Reading mutations in a minibinder against Nmul_A0734

A glutamate sits among the hydrophobic side chains on the strands of the target, UPF0145 protein Nmul_A0734 from Nitrosospira multiformis. The starting design, a 72-residue minibinder, meets it with an arginine and a lysine and lays two helices across the surrounding surface. All structures and binding effects described here are computed, not measured.

Target sequence: MQLTTTPGIDGKRITRYCGVVAGEAVLGANIFKDLFAGIRDLVGGRSGTYEKELQRARDIALEELQQRAHDLGANAVVGIDIDYEVLGKENGMLMVSASGTAVIVE

Starting binder: QERQERLRREFYRMLRRIMKEMFRRVRRKLRKIADRSGDISDEEFEYLFQRARKVMRRIERKMRRIMRRLLQ

The two are predicted to dock like this:
Amino acid sequence: MQLTTTPGIDGKRITRYCGVVAGEAVLGANIFKDLFAGIRDLVGGRSGTYEKELQRARDIALEELQQRAHDLGANAVVGIDIDYEVLGKENGMLMVSASGTAVIVE
Amino acid sequence: QERQERLRREFYRMLRRIMKEMFRRVRRKLRKIADRSGDISDEEFEYLFQRARKVMRRIERKMRRIMRRLLQ
């Protein structure tokens, strides 16, 4: 399954539009303290721990998106956009979402 | 013109189904985390879900924009 944020894949043609797909992951408050610290300090960040949790959440969202694209018979997802949203305040959560267009390319 | 209107209606139906399913999934995922926490009231949960709805509405707007391009 090819994934891209661009509208197409270089050297290939979109031959079929299969639909729109999305995936998401939610992280709980356990990482919340480190995440808030990282948001205020956008440069450098903290240790690799919260970065690994964010990366894992992104991977989960993309995997869900891929599975839904596969279920539609697609071989690629184009126009992928990844959103990060802090939900709530001190006892909040982080939602990572991925969305895109499932297609067949040749 | 009539073919293009049929395609638009089909897209809106599909988008509505996708968004309904996404709302249900996200609510379930948030509820699971809230239940494990034990410290999140029903009011706090609804606030968190309304924040998540904002994200999902943003995704819906993107999907509508994509449809506009594909049906031109």
């Amino acid at each position: 399954m090819q994934l891209t944020t661009t509208p197409g894949i270089d050297g290939k043609r979109i031959t079929r539009y299969c639909g729109v797909v999305a995936g998401e992951a939610v992280l709980g408050a356990n990482i919340f303290k480190d995440l808030f610290a990282g948001i205020r300090d956008l440069v450098g960040g903290r240790s690799g721990t919260y970065e690994k949790e964010l990366q894992r959440a992104r991977d989960i969202a993309l995997e869900e998106l891929q599975q839904r694209a596969h279920d539609l018979g697609a071989n690629a997802v184009v126009g992928i956009d990844i959103d990060y949203e802090v939900l709530g305040k001190e006892n909040g959560m982080l939602m990572v979402s991925a969305s895109g267009t499932a297609v067949i390319v040749e | 013109q009539e073919r293009q209107e049929r395609l638009r209606r089909e897209f809106y139906r599909m988008l509505r189904r996708i968004m309904k399913e996404m709302f249900r999934r996200v609510r379930r995922k948030l509820r699971k985390i809230a239940d494990r926490s034990g410290d999140i009231s029903d009011e706090e949960f609804e606030y968190l879900f309304q924040r998540a709805r904002k994200v999902m509405r943003r995704i819906e707007r993107k999907m509508r924009r994509i449809m506009r391009r594909l049906l031109q």

Mutations are always in the binder, and each mutant is compared with its parent, the best design so far.

1. Q: On helix 2, R51 pairs with target E85 and touches L87, V55 rests on target E85 and M95, and I59 grazes target S97 and S99. What verdict would you give R51Y, V55L and I59M? A: Neutral; predicted binding is flat, and the parent stays. Y51 keeps target L87 but loses the salt bridge, while L55 adds target D83 and M59 settles against target S99. Extra packing may offset lost polar contacts.

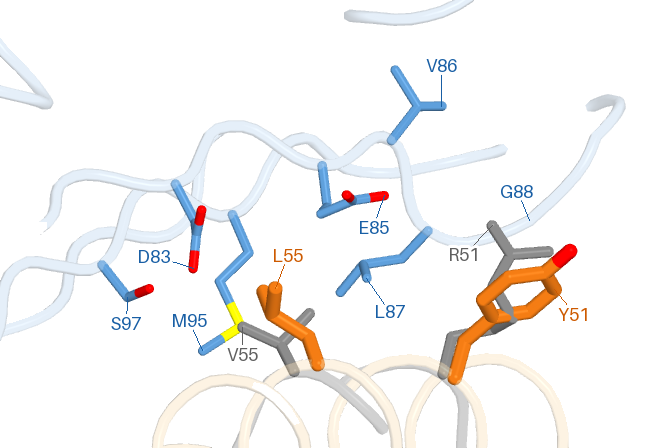
V55L and R51Y near target D83, E85, L87 and M95, with old side chains gray, new ones orange and target residues blue. In every panel, a dashed line is a polar contact in that particular model; the description keeps to bonds found in a majority of the models.

2. Q: Binder R25 pairs with target E24, binder V26 touches target E24 and M95, loop residue I40 brushes target N91 and M93, and R51 pairs with target E85. True or false: R25N, V26T, I40L and R51A weaken binding? A: True, predicted binding is far weaker. No reliable pose emerges. Removing salt bridges from both helices is a plausible cause.

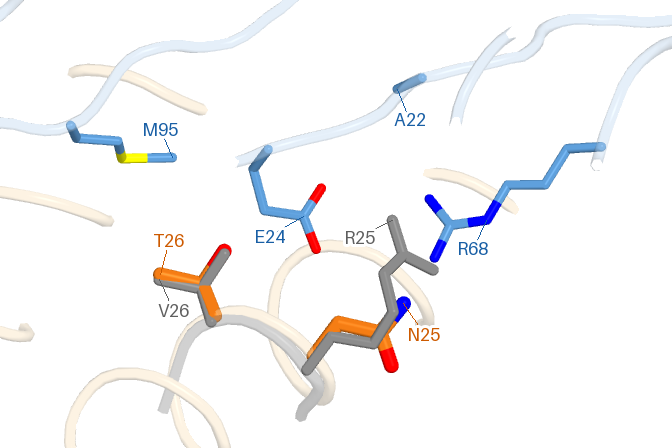
R25N and V26T near target A22, E24, R68 and M95.

3. Q: M22 grazes target A22 and E24, E44 hydrogen-bonds to target N91, L48 covers target L87 and M93, and R51 pairs with target E85. Would M22L, E44Q, L48M and R51Q be a step backward? A: No, the prediction is more like standing still, and the parent stays. Q44 loses steady contact, but M48 adds target G88 and G92, and Q51 bonds to the backbone of target V86 and G88. These exchanges seem to cancel.

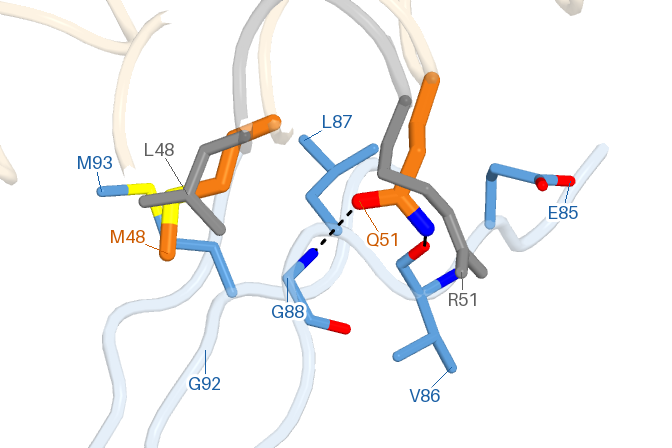
L48M and R51Q near target V86, L87, G88 and M93.

4. Q: M63, on helix 2, lies against target V20. Is M63Q favourable or unfavourable for binding? A: Favourable in the prediction, and this mutant becomes the parent. Q63 still touches target V20 and adds a hydrogen bond to T101, although binder K62 loses its bond to target S99. An amide of similar reach to methionine probably suits this partly polar patch.

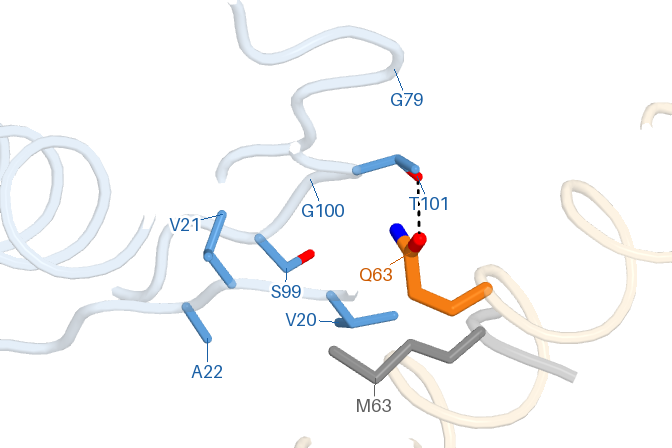
M63Q near target V20, G79, S99 and T101.

5. Q: M22 touches target A22, K29 pairs with target E24 and E64, L48 covers target L87 and M93, and R58 pairs with target E85. Would M22Y, K29N, L48N and R58K be worth keeping? A: No, predicted binding declines sharply. The binder cannot be placed with confidence. The asparagines remove a charge and a hydrophobic contact, and either loss could matter.

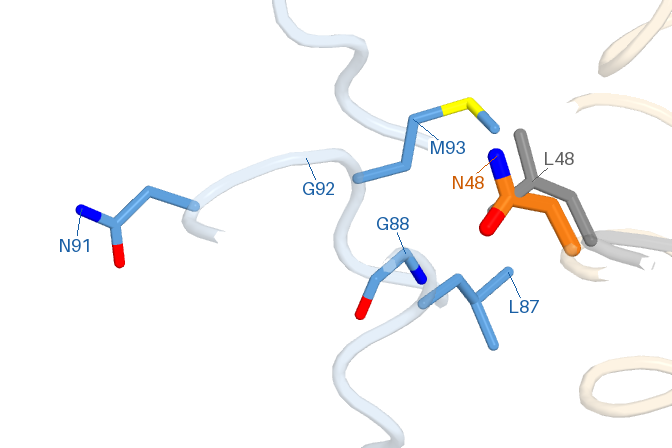
L48N near target L87, G88 and M93.

6. Q: M22, on helix 1, rests on target A22. What verdict would you give M22H alone? A: Unfavourable; predicted binding goes down, and the pose is uncertain. Since leucine appears here in a neutral mutant and tyrosine in a much poorer one, the position may prefer a nonpolar chain to a rigid ring with polar atoms.

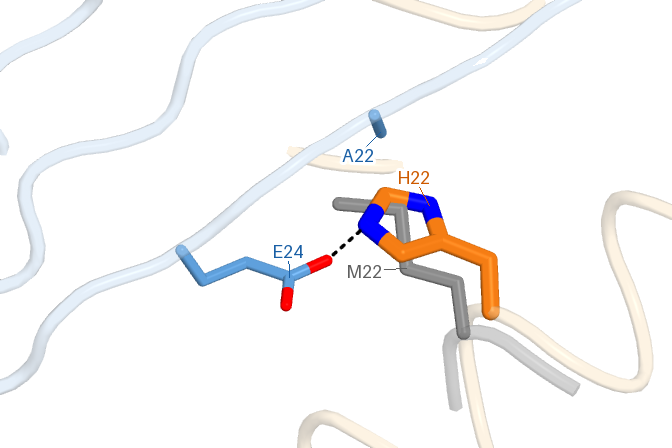
M22H near target A22 and E24.

7. Q: A34, on helix 1, only skims target M93. True or false: A34W makes a weaker binder? A: True, it is predicted to be weaker. There is no dependable pose to show why, but tryptophan may be too bulky for the space around this alanine.

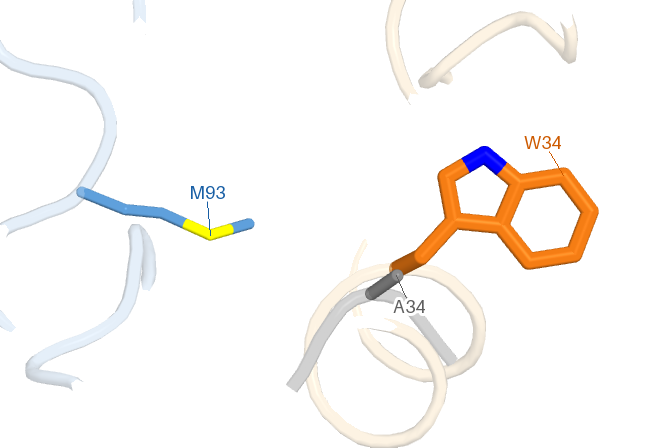
A34W beside target M93.

8. Q: L15 and I18 touch target V20, L30 meets target V26 and L87, and L70 leans on target Y17. Would L15N, I18V, L30I and L70I be a step backward? A: No, a predicted step forward, and all are carried on. N15 loses steady contact, V18 keeps target V20, I30 touches target V26 and M93, and I70 spans target P7, Y17 and V78. Branched side chains may fit better, outweighing Q63's lost bond to target T101, but no single mutation can take the credit.

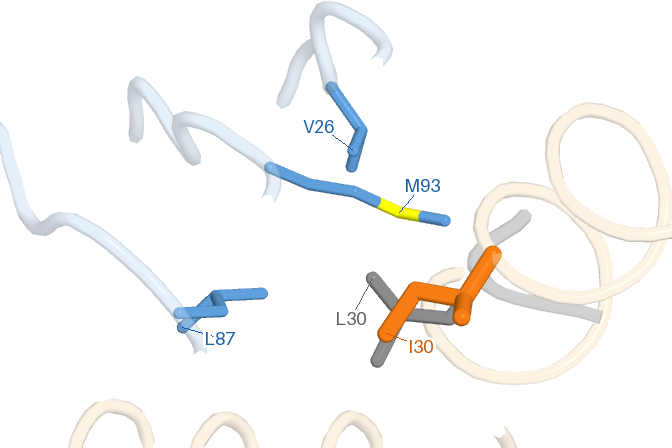
L30I near target V26, L87 and M93.

9. Q: A52 sits against target L87, R69 brushes target P7, and I70 contacts target P7, Y17 and V78. Are A52K, R69Q and I70A together favourable or unfavourable? A: Strongly unfavourable, by prediction. No trustworthy pose remains. Lysine may crowd a hydrophobic contact with a long charged chain, while alanine probably gives up packing at the end of helix 2.

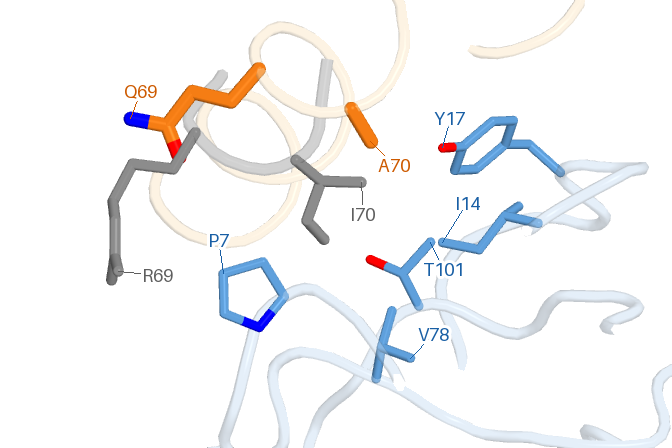
I70A and R69Q near target P7, Y17 and V78.

10. Q: Binder V26, on helix 1, nestles against target E24 and M95. If V26I were adopted, would it be worth keeping? A: No, predicted binding declines. I26 has the same partners, but binder I30 shifts from target V26 to L87, and binder M56 leaves target M95. The extra carbon may nudge the helices, though other contacts are gained and the explanation is uncertain.

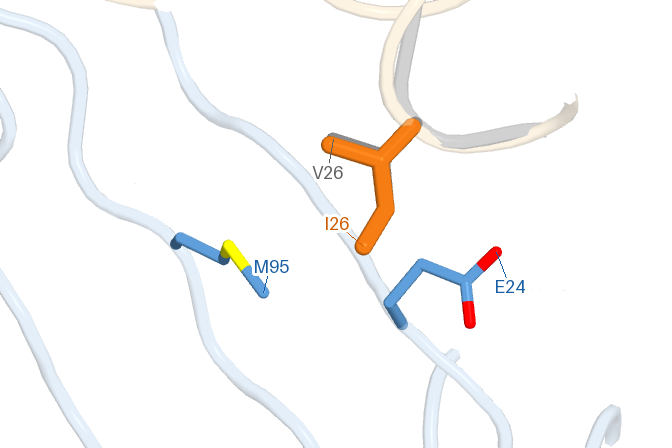
V26I near target E24 and M95.

11. Q: R17 has no steady partner, K29 bonds to the backbone of target E24 and pairs with E24 and E64, R51 pairs with target E85, and I66 touches target G79. What verdict would you give R17L, K29L, R51K and I66R? A: Unfavourable; predicted binding falls steeply, with no clear pose. Leucine cannot supply the charge or hydrogen bond of K29, a likely cause, though the other mutations may contribute.

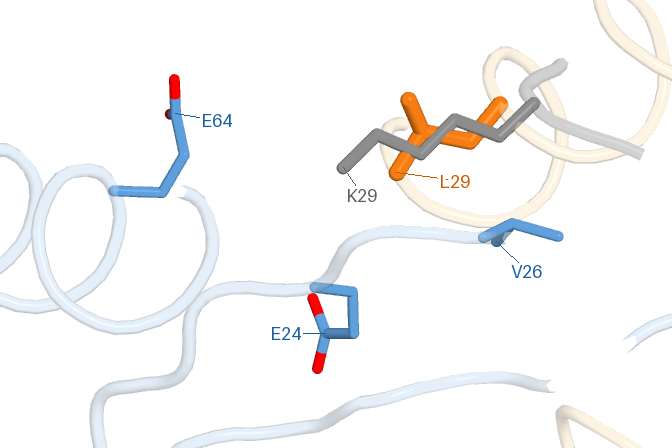
K29L near target E24, V26 and E64.

12. Q: I30 touches target V26 and M93, R51 pairs with target E85, R58 with target D83 and E85, and I70 covers target P7, Y17 and V78. True or false: I30E, R51V, R58E and I70S weaken binding? A: True, and the predicted loss is large. The pose is unresolved. E58 would probably face like charges, while E30 and S70 would bring polar groups to hydrophobic patches.

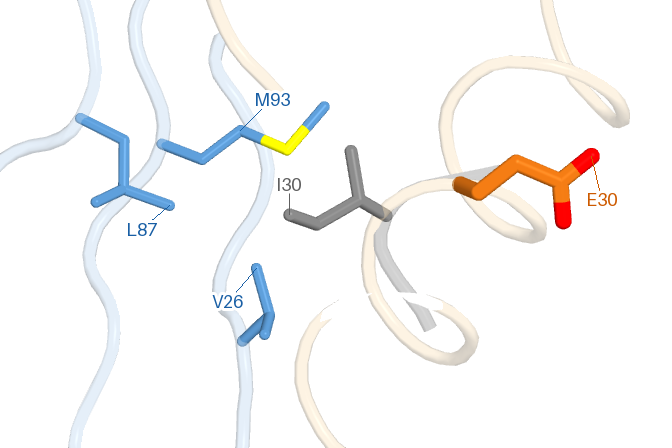
I30E, laid onto the parent's pose, near target V26, L87 and M93.

13. Q: R25 pairs with target E24 and bonds to the A22 backbone, Y47 touches target G88, A52 meets target L87, and R58 pairs with target D83 and E85. Would R25Y, Y47K, A52D and R58F be a step backward? A: Yes, predicted binding worsens greatly. No reliable placement is found. Aromatic rings cannot replace the salt bridges, and aspartate probably sits poorly against a leucine.

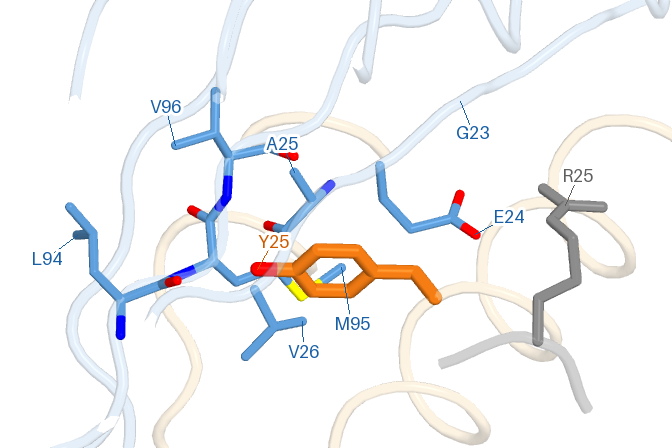
R25Y, laid onto the parent's pose, near target E24, V26 and M95.

14. Q: R3 makes no lasting contact, I30 lies on target V26 and M93, and L71 touches target Y17. Are R3K, I30S and L71I favourable or unfavourable? A: Very unfavourable in the prediction, which gives no firm pose. The other mutations are conservative, so suspicion falls on I30S. Glutamate here also accompanies a large loss, suggesting a need for hydrophobic bulk, although neither is tested alone.

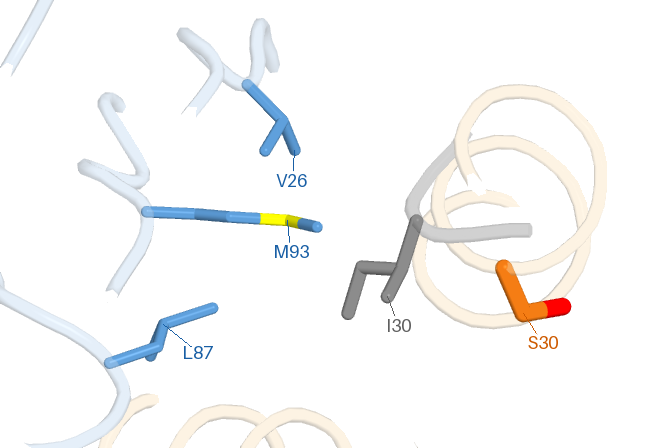
I30S, laid onto the parent's pose, near target V26, L87 and M93.

15. Q: V18, on helix 1, touches target V20. If V18L were adopted, would it be worth keeping? A: Not especially; predicted binding barely changes, and valine stays. L18 keeps the same partner, while Q63 regains its bond to target T101 and I30 slips off target V26. The position seems to tolerate aliphatic chains of different sizes.

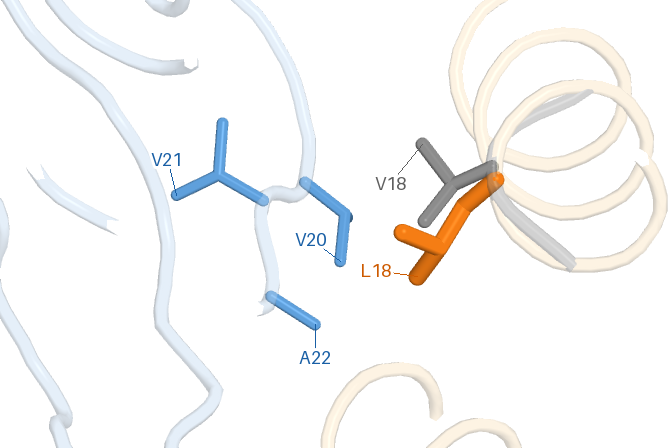
V18L near target V20, V21 and A22.

16. Q: L7 has no steady partner, I33 rests on target V26, L27, G28 and M93, and V55 touches target E85 and M95. What verdict would you give L7I, I33Q and V55A? A: Favourable; predicted binding goes up, making this the parent. Q33 keeps most of the packing and hydrogen-bonds to the backbone of target V26 and G28. A55 retains only target E85, and I7 makes no steady contact. The new bonds are a plausible reason, but their effect is not isolated.

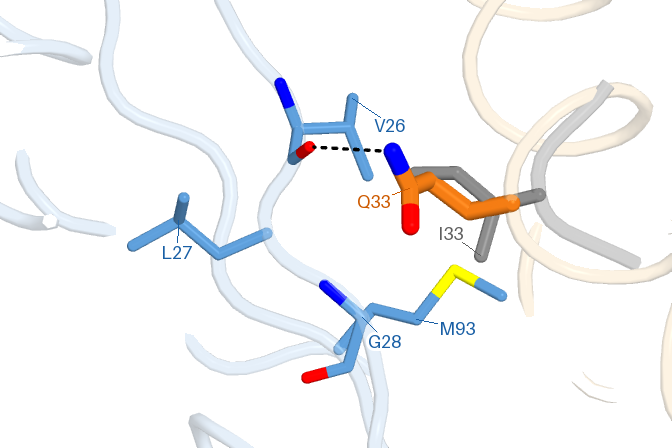
I33Q near target V26, L27, G28 and M93.

17. Q: M14, on helix 1, lies over target C18 and G19. True or false: M14S makes a weaker binder? A: False, it is predicted to be stronger, and the mutation is kept. S14 touches target V20 and hydrogen-bonds to its backbone, while binder R25 regains packing against target E24. A small hydroxyl side chain probably suits this exposed stretch of backbone better than a long nonpolar one.

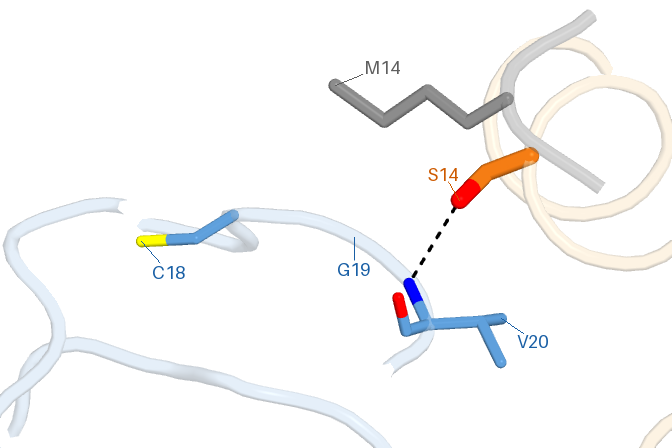
M14S near target C18, G19 and V20.

The best design overall is mutant 17, predicted to bind far better than the start and with a confidently modelled interface. It carries L7I, M14S, L15N, I18V, L30I, I33Q, V55A, M63Q and L70I.

Final binder: QERQERIRREFYRSNRRVMKEMFRRVRRKIRKQADRSGDISDEEFEYLFQRARKAMRRIERKQRRIMRRILQ

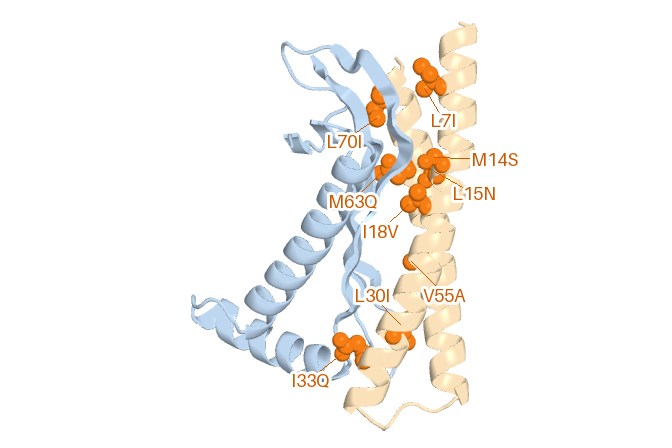
The final complex, with the target pale blue, the binder pale orange and side chains that differ from the start as orange spheres.

What does this target want from a binder? The predictions favour positive side chains facing its acidic residues: binder R25 and K29 at target E24, with K29 also reaching target E64, and binder R58 and K62 at target E85 and D83. Binder R51 looks more negotiable, since tyrosine and glutamine each appear there in neutral mutants.

They also favour moderately sized nonpolar side chains on the hydrophobic patches: binder V18 on target V20, binder M22 on target A22, binder V26 on target M95, binder I30 and L48 on target L87 and M93, and binder I70 among target P7, Y17 and V78. Where target backbone is within reach, they favour uncharged hydrogen bonders. In the final model, S14 bonds to target V20, Q33 to target V26 and G28, and Q63 to target G79 and S99.

The clearest things to avoid, each predicted to hurt alone, are histidine at binder position 22, isoleucine at 26 and tryptophan at 34. Combined mutants argue, less directly, against polar residues at binder position 30, charges at 52, small side chains at 70, and loss of the positive charge at 25, 29 or 58.